Q: The site on this target, a Roadblock/LAMTOR2 domain-containing protein from Aphanomyces, features a helix phenylalanine with several glutamates nearby. The binder is an antibody Fv, and numbering runs sequentially along each chain.

The target is: MIEADDMAWAMLVKDLKADQGHGPLCAGIVIYDPRGNVVYEEGWFREETSFEAKAAMFAVLADVVLARTHRIDLDGHVFHVVENVYGNLCAVGRRRKMGLISQRFPSGILVAVFRYPYSLQTAVPVVAKLGRRLRS

The starting heavy and light chains are: VH: QVQLVQSGAEVKKPGSSVKVSCKASGYTFTDRSISWVRQAPGQGLEYLGYIVISQDFANYNDKFKGRVTITADKSTSTAYMELSSLRSEDTAVYYCARLESEKSGASLDVWGQGTMVTVSS VL: DVVMTQSPLSLPVTLGQPASISCRSSQSLLDLSGNNFLYWFQQRPGQSPRRLIYKASNRDSGVPDRFSGSGSGTDFTLKISRVEAEDVGVYYCMQGRREPFTFGQGTKLEIK

Co-folded model of the target and the binder:
Amino acid sequence: MIEADDMAWAMLVKDLKADQGHGPLCAGIVIYDPRGNVVYEEGWFREETSFEAKAAMFAVLADVVLARTHRIDLDGHVFHVVENVYGNLCAVGRRRKMGLISQRFPSGILVAVFRYPYSLQTAVPVVAKLGRRLRS
Amino acid sequence: QVQLVQSGAEVKKPGSSVKVSCKASGYTFTDRSISWVRQAPGQGLEYLGYIVISQDFANYNDKFKGRVTITADKSTSTAYMELSSLRSEDTAVYYCARLESEKSGASLDVWGQGTMVTVSS
Amino acid sequence: DVVMTQSPLSLPVTLGQPASISCRSSQSLLDLSGNNFLYWFQQRPGQSPRRLIYKASNRDSGVPDRFSGSGSGTDFTLKISRVEAEDVGVYYCMQGRREPFTFGQGTKLEIK
């Protein structure tokens, strides 16, 4: 069920914003339904990315063939894919200043970004834990 | 001075295809998406899809997926919409329009003059 | 798809009198930032649509101040305070929050 109201999503993603030593872990969160509509967004995604850039990203994340693509471009913010396991993806931006993690679940896709000094080592376990919960 | 200028009217037979062009001027072509909307005679407006030109990514209304192809040529600042397997109910004026994005949604701020496509046996 | 419903579909108005057009959406158009992705377009006879109002209540540049938009969530209204002869045409609301973007059926404004 991905049509939860905004408060329900805010509570579910609360752990993604927990302070892991350098302020809130994730700088931005977006959640898609199965059609690619944004049903929740906050932070960097709401403030710094356009509607069509998020639609283009969904097409990359949802398409199994395009899952071999090595980059994601969000209005000129380019992320290079480091790992993609059945659409559960992590990527890094220029000079590792930002990272992006996606988690596929039956009723949608969760995407989170984080900023330096956080790294994939810190962020992936937290985001993936929520992804596993949404899949269960 | 932003302007979208479309190709001329077309008369087509059922089963054929039509390709309508939309030449943009007055802004940096790759900075904005181009959308397509149609209007059957005496009817309302129906959204077909759009292309994100900088990424060569097109997104379509599912109603037309499989029959509509939206493309762009950066060297001529021209977007195209091709509709295949034409039927009489595809008779309409086809508009291109510039997509004005907000973070959580979008609008259509500049429209072309329209291209009449008539499909008759 | 988000269904947009306009009323009335035909609106005969006496010159100089006010006009009001209702638009309802099957889903909320309001985001977390408080933006309503609802837009009003005017299509004069034989012309392309022209945007009048963006994000429910903001008038586009060059649109006369007799046009105003209001509403939030699922219920929206376009008002013309004093109808002029040049206002004849069809008015459409559009939602821009959920793909595919969808339009209301249109309201044909005519002078009595």

How is each mutation judged?

A: Structures and outcomes alike are computed predictions, with nothing measured in a lab. Each step is compared with the parent sequence, meaning the best design so far.

Q: The first step is light L32S, in CDR-L1, where the leucine rests against target D6 and Y40. What happens?

A: It is predicted to be advantageous and enters the parent sequence. The serine hydrogen-bonds to target R46, so a small polar group probably suits this charged patch better than leucine.

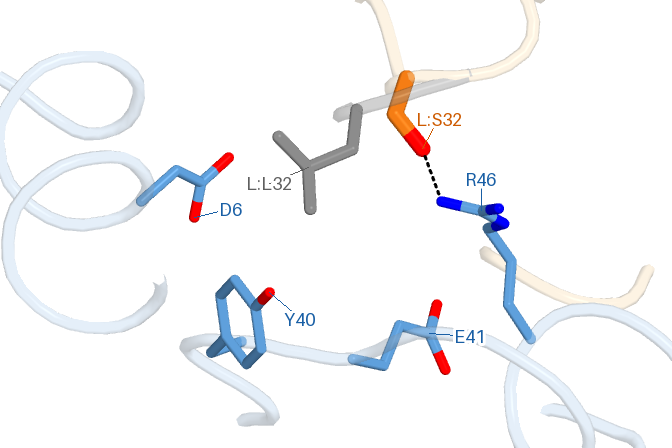
Light L32S is shown with target D6, Y40, E41 and R46, with the old side chain gray, the new one orange and target residues blue. These views use one predicted model apiece and draw its polar contacts as dashes; the text goes by what most predictions agree on, which may be fewer bonds.

Q: What about heavy V52R with heavy K103E? The valine touches target E52, while the lysine contacts target R46, E47 and K54.

A: The pair is predicted to be damaging. No reliable pose emerges. A glutamate might be repelled by target E47, but neither mutation can be blamed separately.

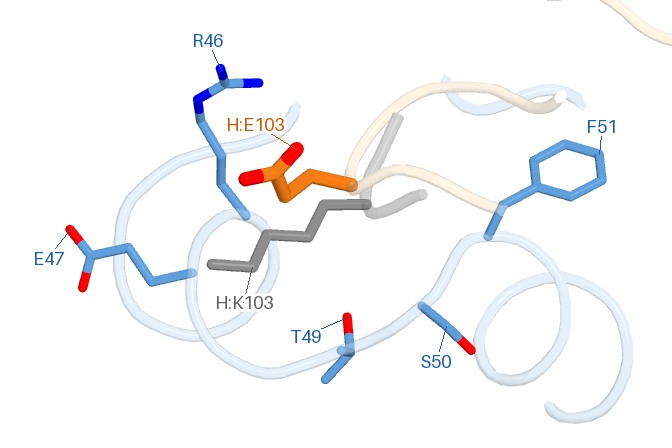
Heavy K103E is shown with target R46, E47, T49, S50 and F51.

Q: Light R98, in CDR-L3, touches target I2 and hydrogen-bonds to the backbone of target V38. How does light R98H fare?

A: It is predicted to be severely damaging. The complex cannot be placed with confidence; histidine may be too short to reach that backbone.

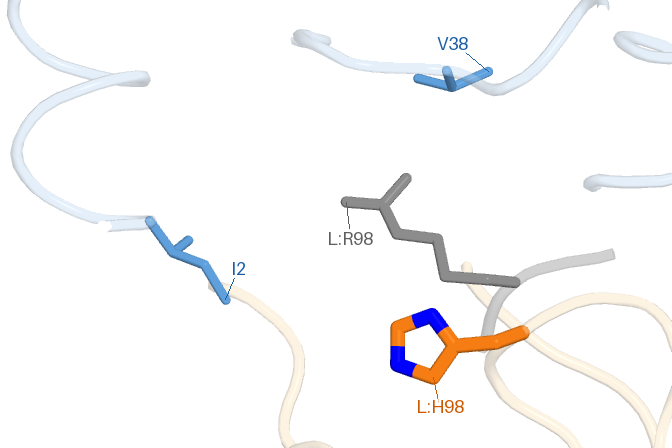
Light R98H appears beside target I2 and V38.

Q: Next come heavy E102T and light R97S. The glutamate shares a backbone-to-backbone hydrogen bond with target F51, which the arginine only grazes.

A: Together they are predicted to be very damaging. The pose is uncertain, and the old contacts, which hardly involve either side chain, do not explain the loss.

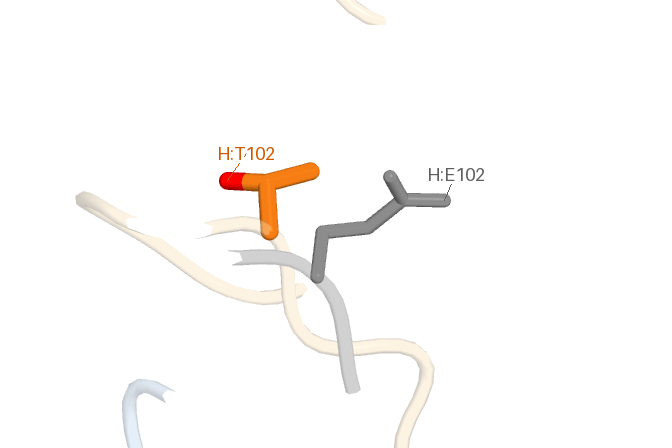
Heavy E102T is shown with no target residue close enough to draw.

Q: Heavy S101, in CDR-H3, hydrogen-bonds to target E52. What does heavy S101H do?

A: This step is predicted to be strongly damaging. There is no dependable structure to inspect, but a ring plausibly cannot fit where the small hydroxyl makes its bond.

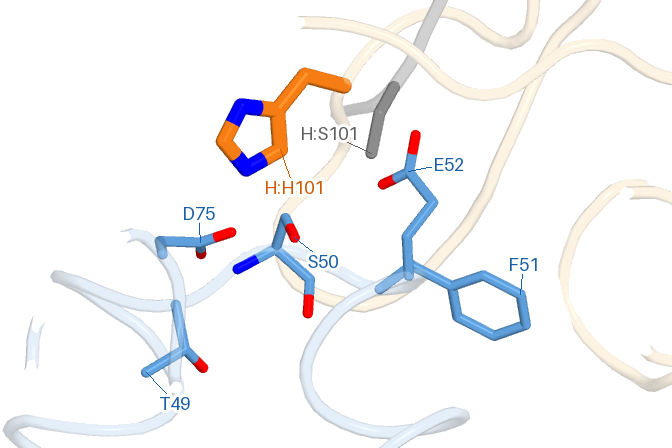
Heavy S101H is shown with target T49, S50, F51, E52 and D75.

Q: And light L30D with light E99T? The leucine has no stable target contact, and the glutamate lies against target F51.

A: The combination is predicted to be advantageous, and both mutations carry forward. Light T99 keeps the F51 contact and hydrogen-bonds to target N37, while light D30 makes no lasting contact. Elsewhere, heavy Y50 meets target F51 and the heavy S33 backbone bonds to target E52, though heavy Q55 loses its bond to target D73. Removing a charge beside the aromatic ring may help, but neither mutation is tested alone.

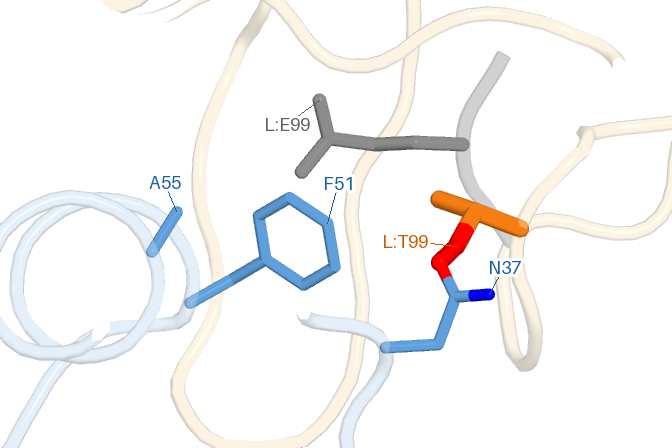
Light E99T appears with target N37, F51 and A55.

Q: Light S33 hydrogen-bonds to target R46. What follows from light S33E?

A: The mutation is predicted to be damaging. The glutamate lies along R46 and forms a salt bridge with it, but also comes close to target E47. Repulsion there may outweigh the new attraction.

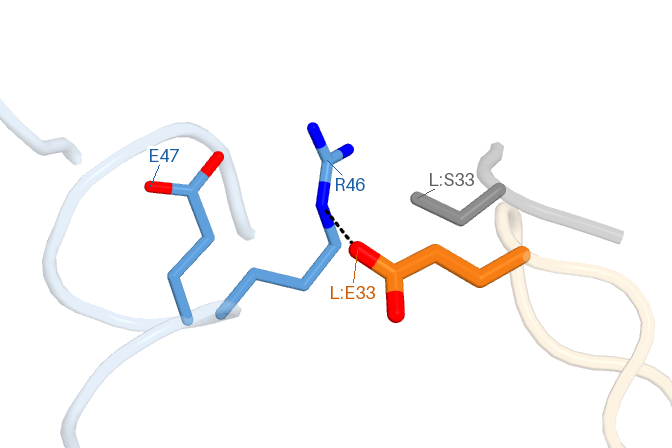
Light S33E is shown beside target R46 and E47.

Q: Suppose heavy Y50P is paired with light T99S. The tyrosine sits against target F51 and A55; the threonine touches F51 and bonds to target N37.

A: That is predicted to be highly damaging. No trustworthy pose results. Both mutations remove material around F51, and proline could also distort the backbone, so their shares are unclear.

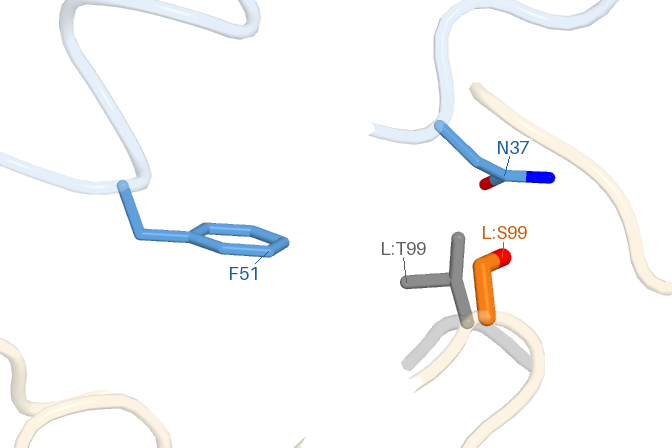
Light T99S is laid onto the earlier design's pose, with target N37 and F51.

Q: Heavy K103 now lies against target E47 and bonds to its backbone, while its own backbone bonds to target K54. What about heavy K103W?

A: Tryptophan here is predicted to be severely damaging. Its contacts cannot be assigned reliably. A flexible, positive side chain probably suits this glutamate-rich stretch better than a bulky ring.

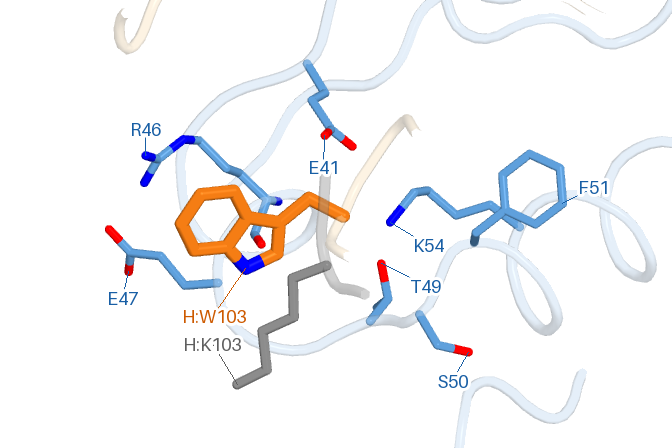
Heavy K103W is shown with target residues including R46, E47, F51 and K54.

Q: Heavy G105 just brushes target F51. How does heavy G105V compare?

A: It is predicted to be damaging. The valine finds no steady contact, and light T99 loses its packing against F51, although light S32 and light R97 gain contacts with target D6. The added bulk may shift the binder away from the ring.

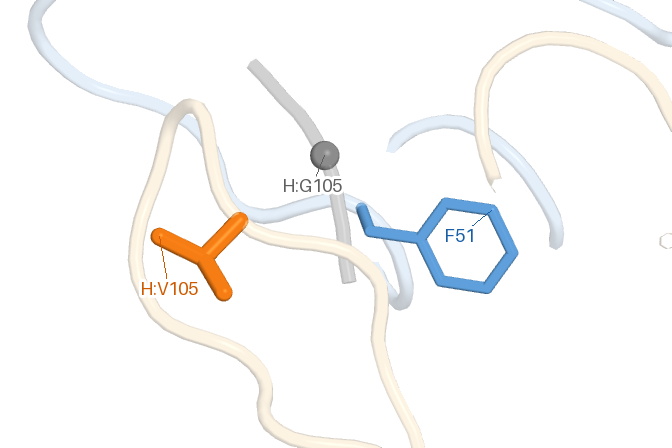
Heavy G105V appears beside target F51.

Q: What if heavy G105V, beside target F51, comes with light R98I, replacing the arginine that bonds to the target V38 backbone?

A: This pair is predicted to be very damaging. The pose is unresolved. Since the valine alone costs less, losing the arginine probably adds to the harm.

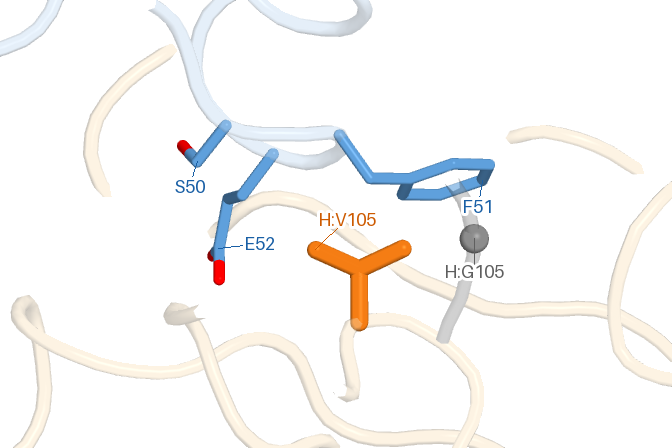
Heavy G105V is laid onto the earlier design's pose, with target S50, F51 and E52.

Q: And light R98T alone, at that same contact with target V38?

A: It too is predicted to be strongly damaging. No pose is convincing, but histidine, isoleucine and threonine all lack arginine's reach and dependable positive charge, suggesting that one or both matter.

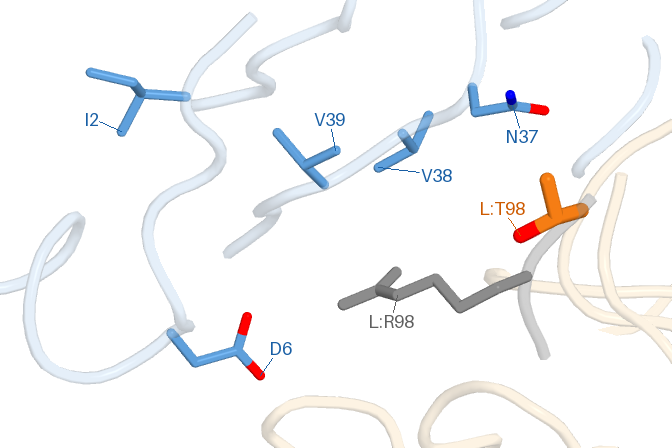
Light R98T is shown with target I2, D6, N37, V38 and V39.

Q: Heavy L99 presses against target F51. What is the effect of heavy L99G?

A: The change is predicted to be highly damaging. It leaves the arrangement uncertain. Glycine removes a hydrophobic partner for the ring and may also loosen CDR-H3.

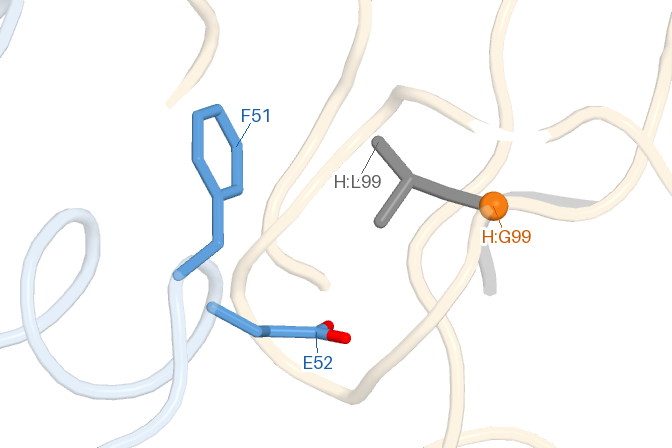
Heavy L99G is laid onto the earlier design's pose, with target F51 and E52.

Q: How about heavy G105L, at the glycine that skims target F51?

A: Leucine is predicted to be severely damaging. It yields no reliable pose. The penalty grows from valine to leucine, which suggests little room here, though the loop may also need glycine's flexibility.

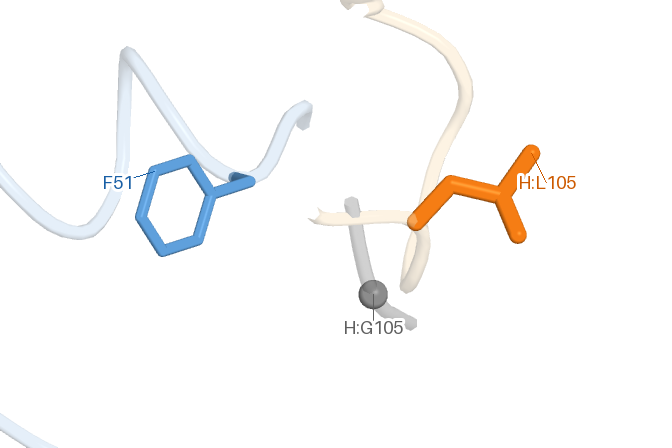
Heavy G105L appears beside target F51.

Q: Heavy K103P replaces the lysine that contacts target E47 and K54. How does it fare?

A: It is predicted to be very damaging. Proline keeps the backbone bond to K54 and touches target R46, but the E47 contacts disappear. Heavy S33 also loses its backbone bond to target E52, and light D30 approaches the like-charged target E3. Every replacement tried at heavy 103 removes a long, positive side chain, which may be the shared problem.

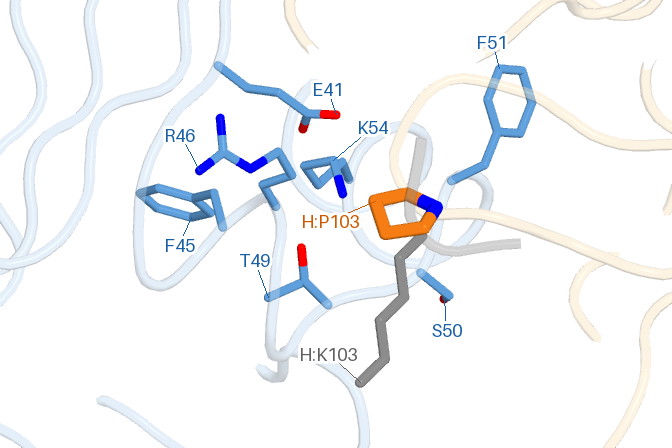
Heavy K103P is shown with target residues including E41, R46, F51 and K54.

Q: Heavy S33, in CDR-H1, hydrogen-bonds to target E52 through both backbone and side chain. What does heavy S33L do?

A: It is predicted to be strongly advantageous and joins the parent sequence. Leucine gives up those bonds and nestles against target F51 and E52, while heavy V52 gains contact with target A55. Covering the ring more fully is probably worth more than the lost hydrogen bonds.

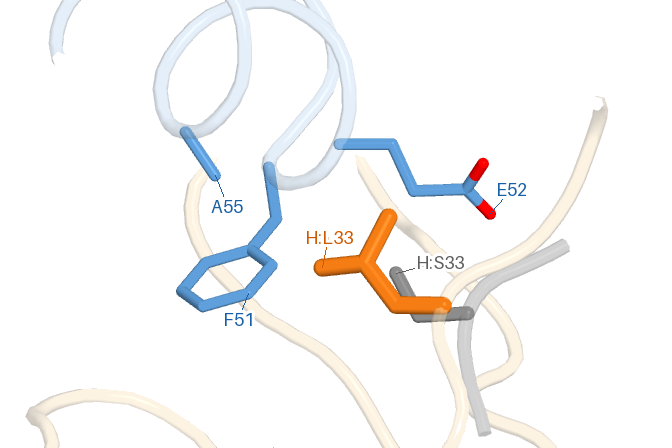
Heavy S33L is shown with target F51, E52 and A55.

Q: Which design ranks best overall?

A: The one carrying light L30D, L32S and E99T with heavy S33L, which is predicted to be far better than the start. Its sequence is: VH: QVQLVQSGAEVKKPGSSVKVSCKASGYTFTDRLISWVRQAPGQGLEYLGYIVISQDFANYNDKFKGRVTITADKSTSTAYMELSSLRSEDTAVYYCARLESEKSGASLDVWGQGTMVTVSS VL: DVVMTQSPLSLPVTLGQPASISCRSSQSLDDSSGNNFLYWFQQRPGQSPRRLIYKASNRDSGVPDRFSGSGSGTDFTLKISRVEAEDVGVYYCMQGRRTPFTFGQGTKLEIK

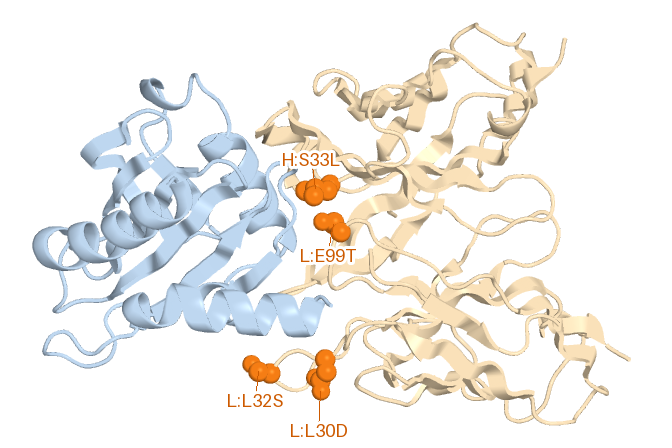
The whole final complex is shown with the target pale blue, the binder pale orange and side chains that differ from the start as orange spheres.

Q: So what does this target want from a binder?

A: The predictions favor an uncharged, largely hydrophobic pocket around target F51, built from heavy L33, Y50, L99 and A106 with light T99 and F101. Beside it, heavy V52, Q55 and F57 cover the target helix from A55 to A59.

Around that core they favor well-placed polar groups: small hydroxyls at heavy 101, against target F51 and E52, and at light 32, facing target R46. Long, positive side chains are preferred at heavy 103, by target E47, and at light 98, which forms a salt bridge with target D6 in the final model.

They disfavor bulk at heavy 101 or 105, stripping side chains from the F51 pocket, replacing heavy K103 or light R98, and a glutamate at light 33, where reaching target R46 also means approaching target E47.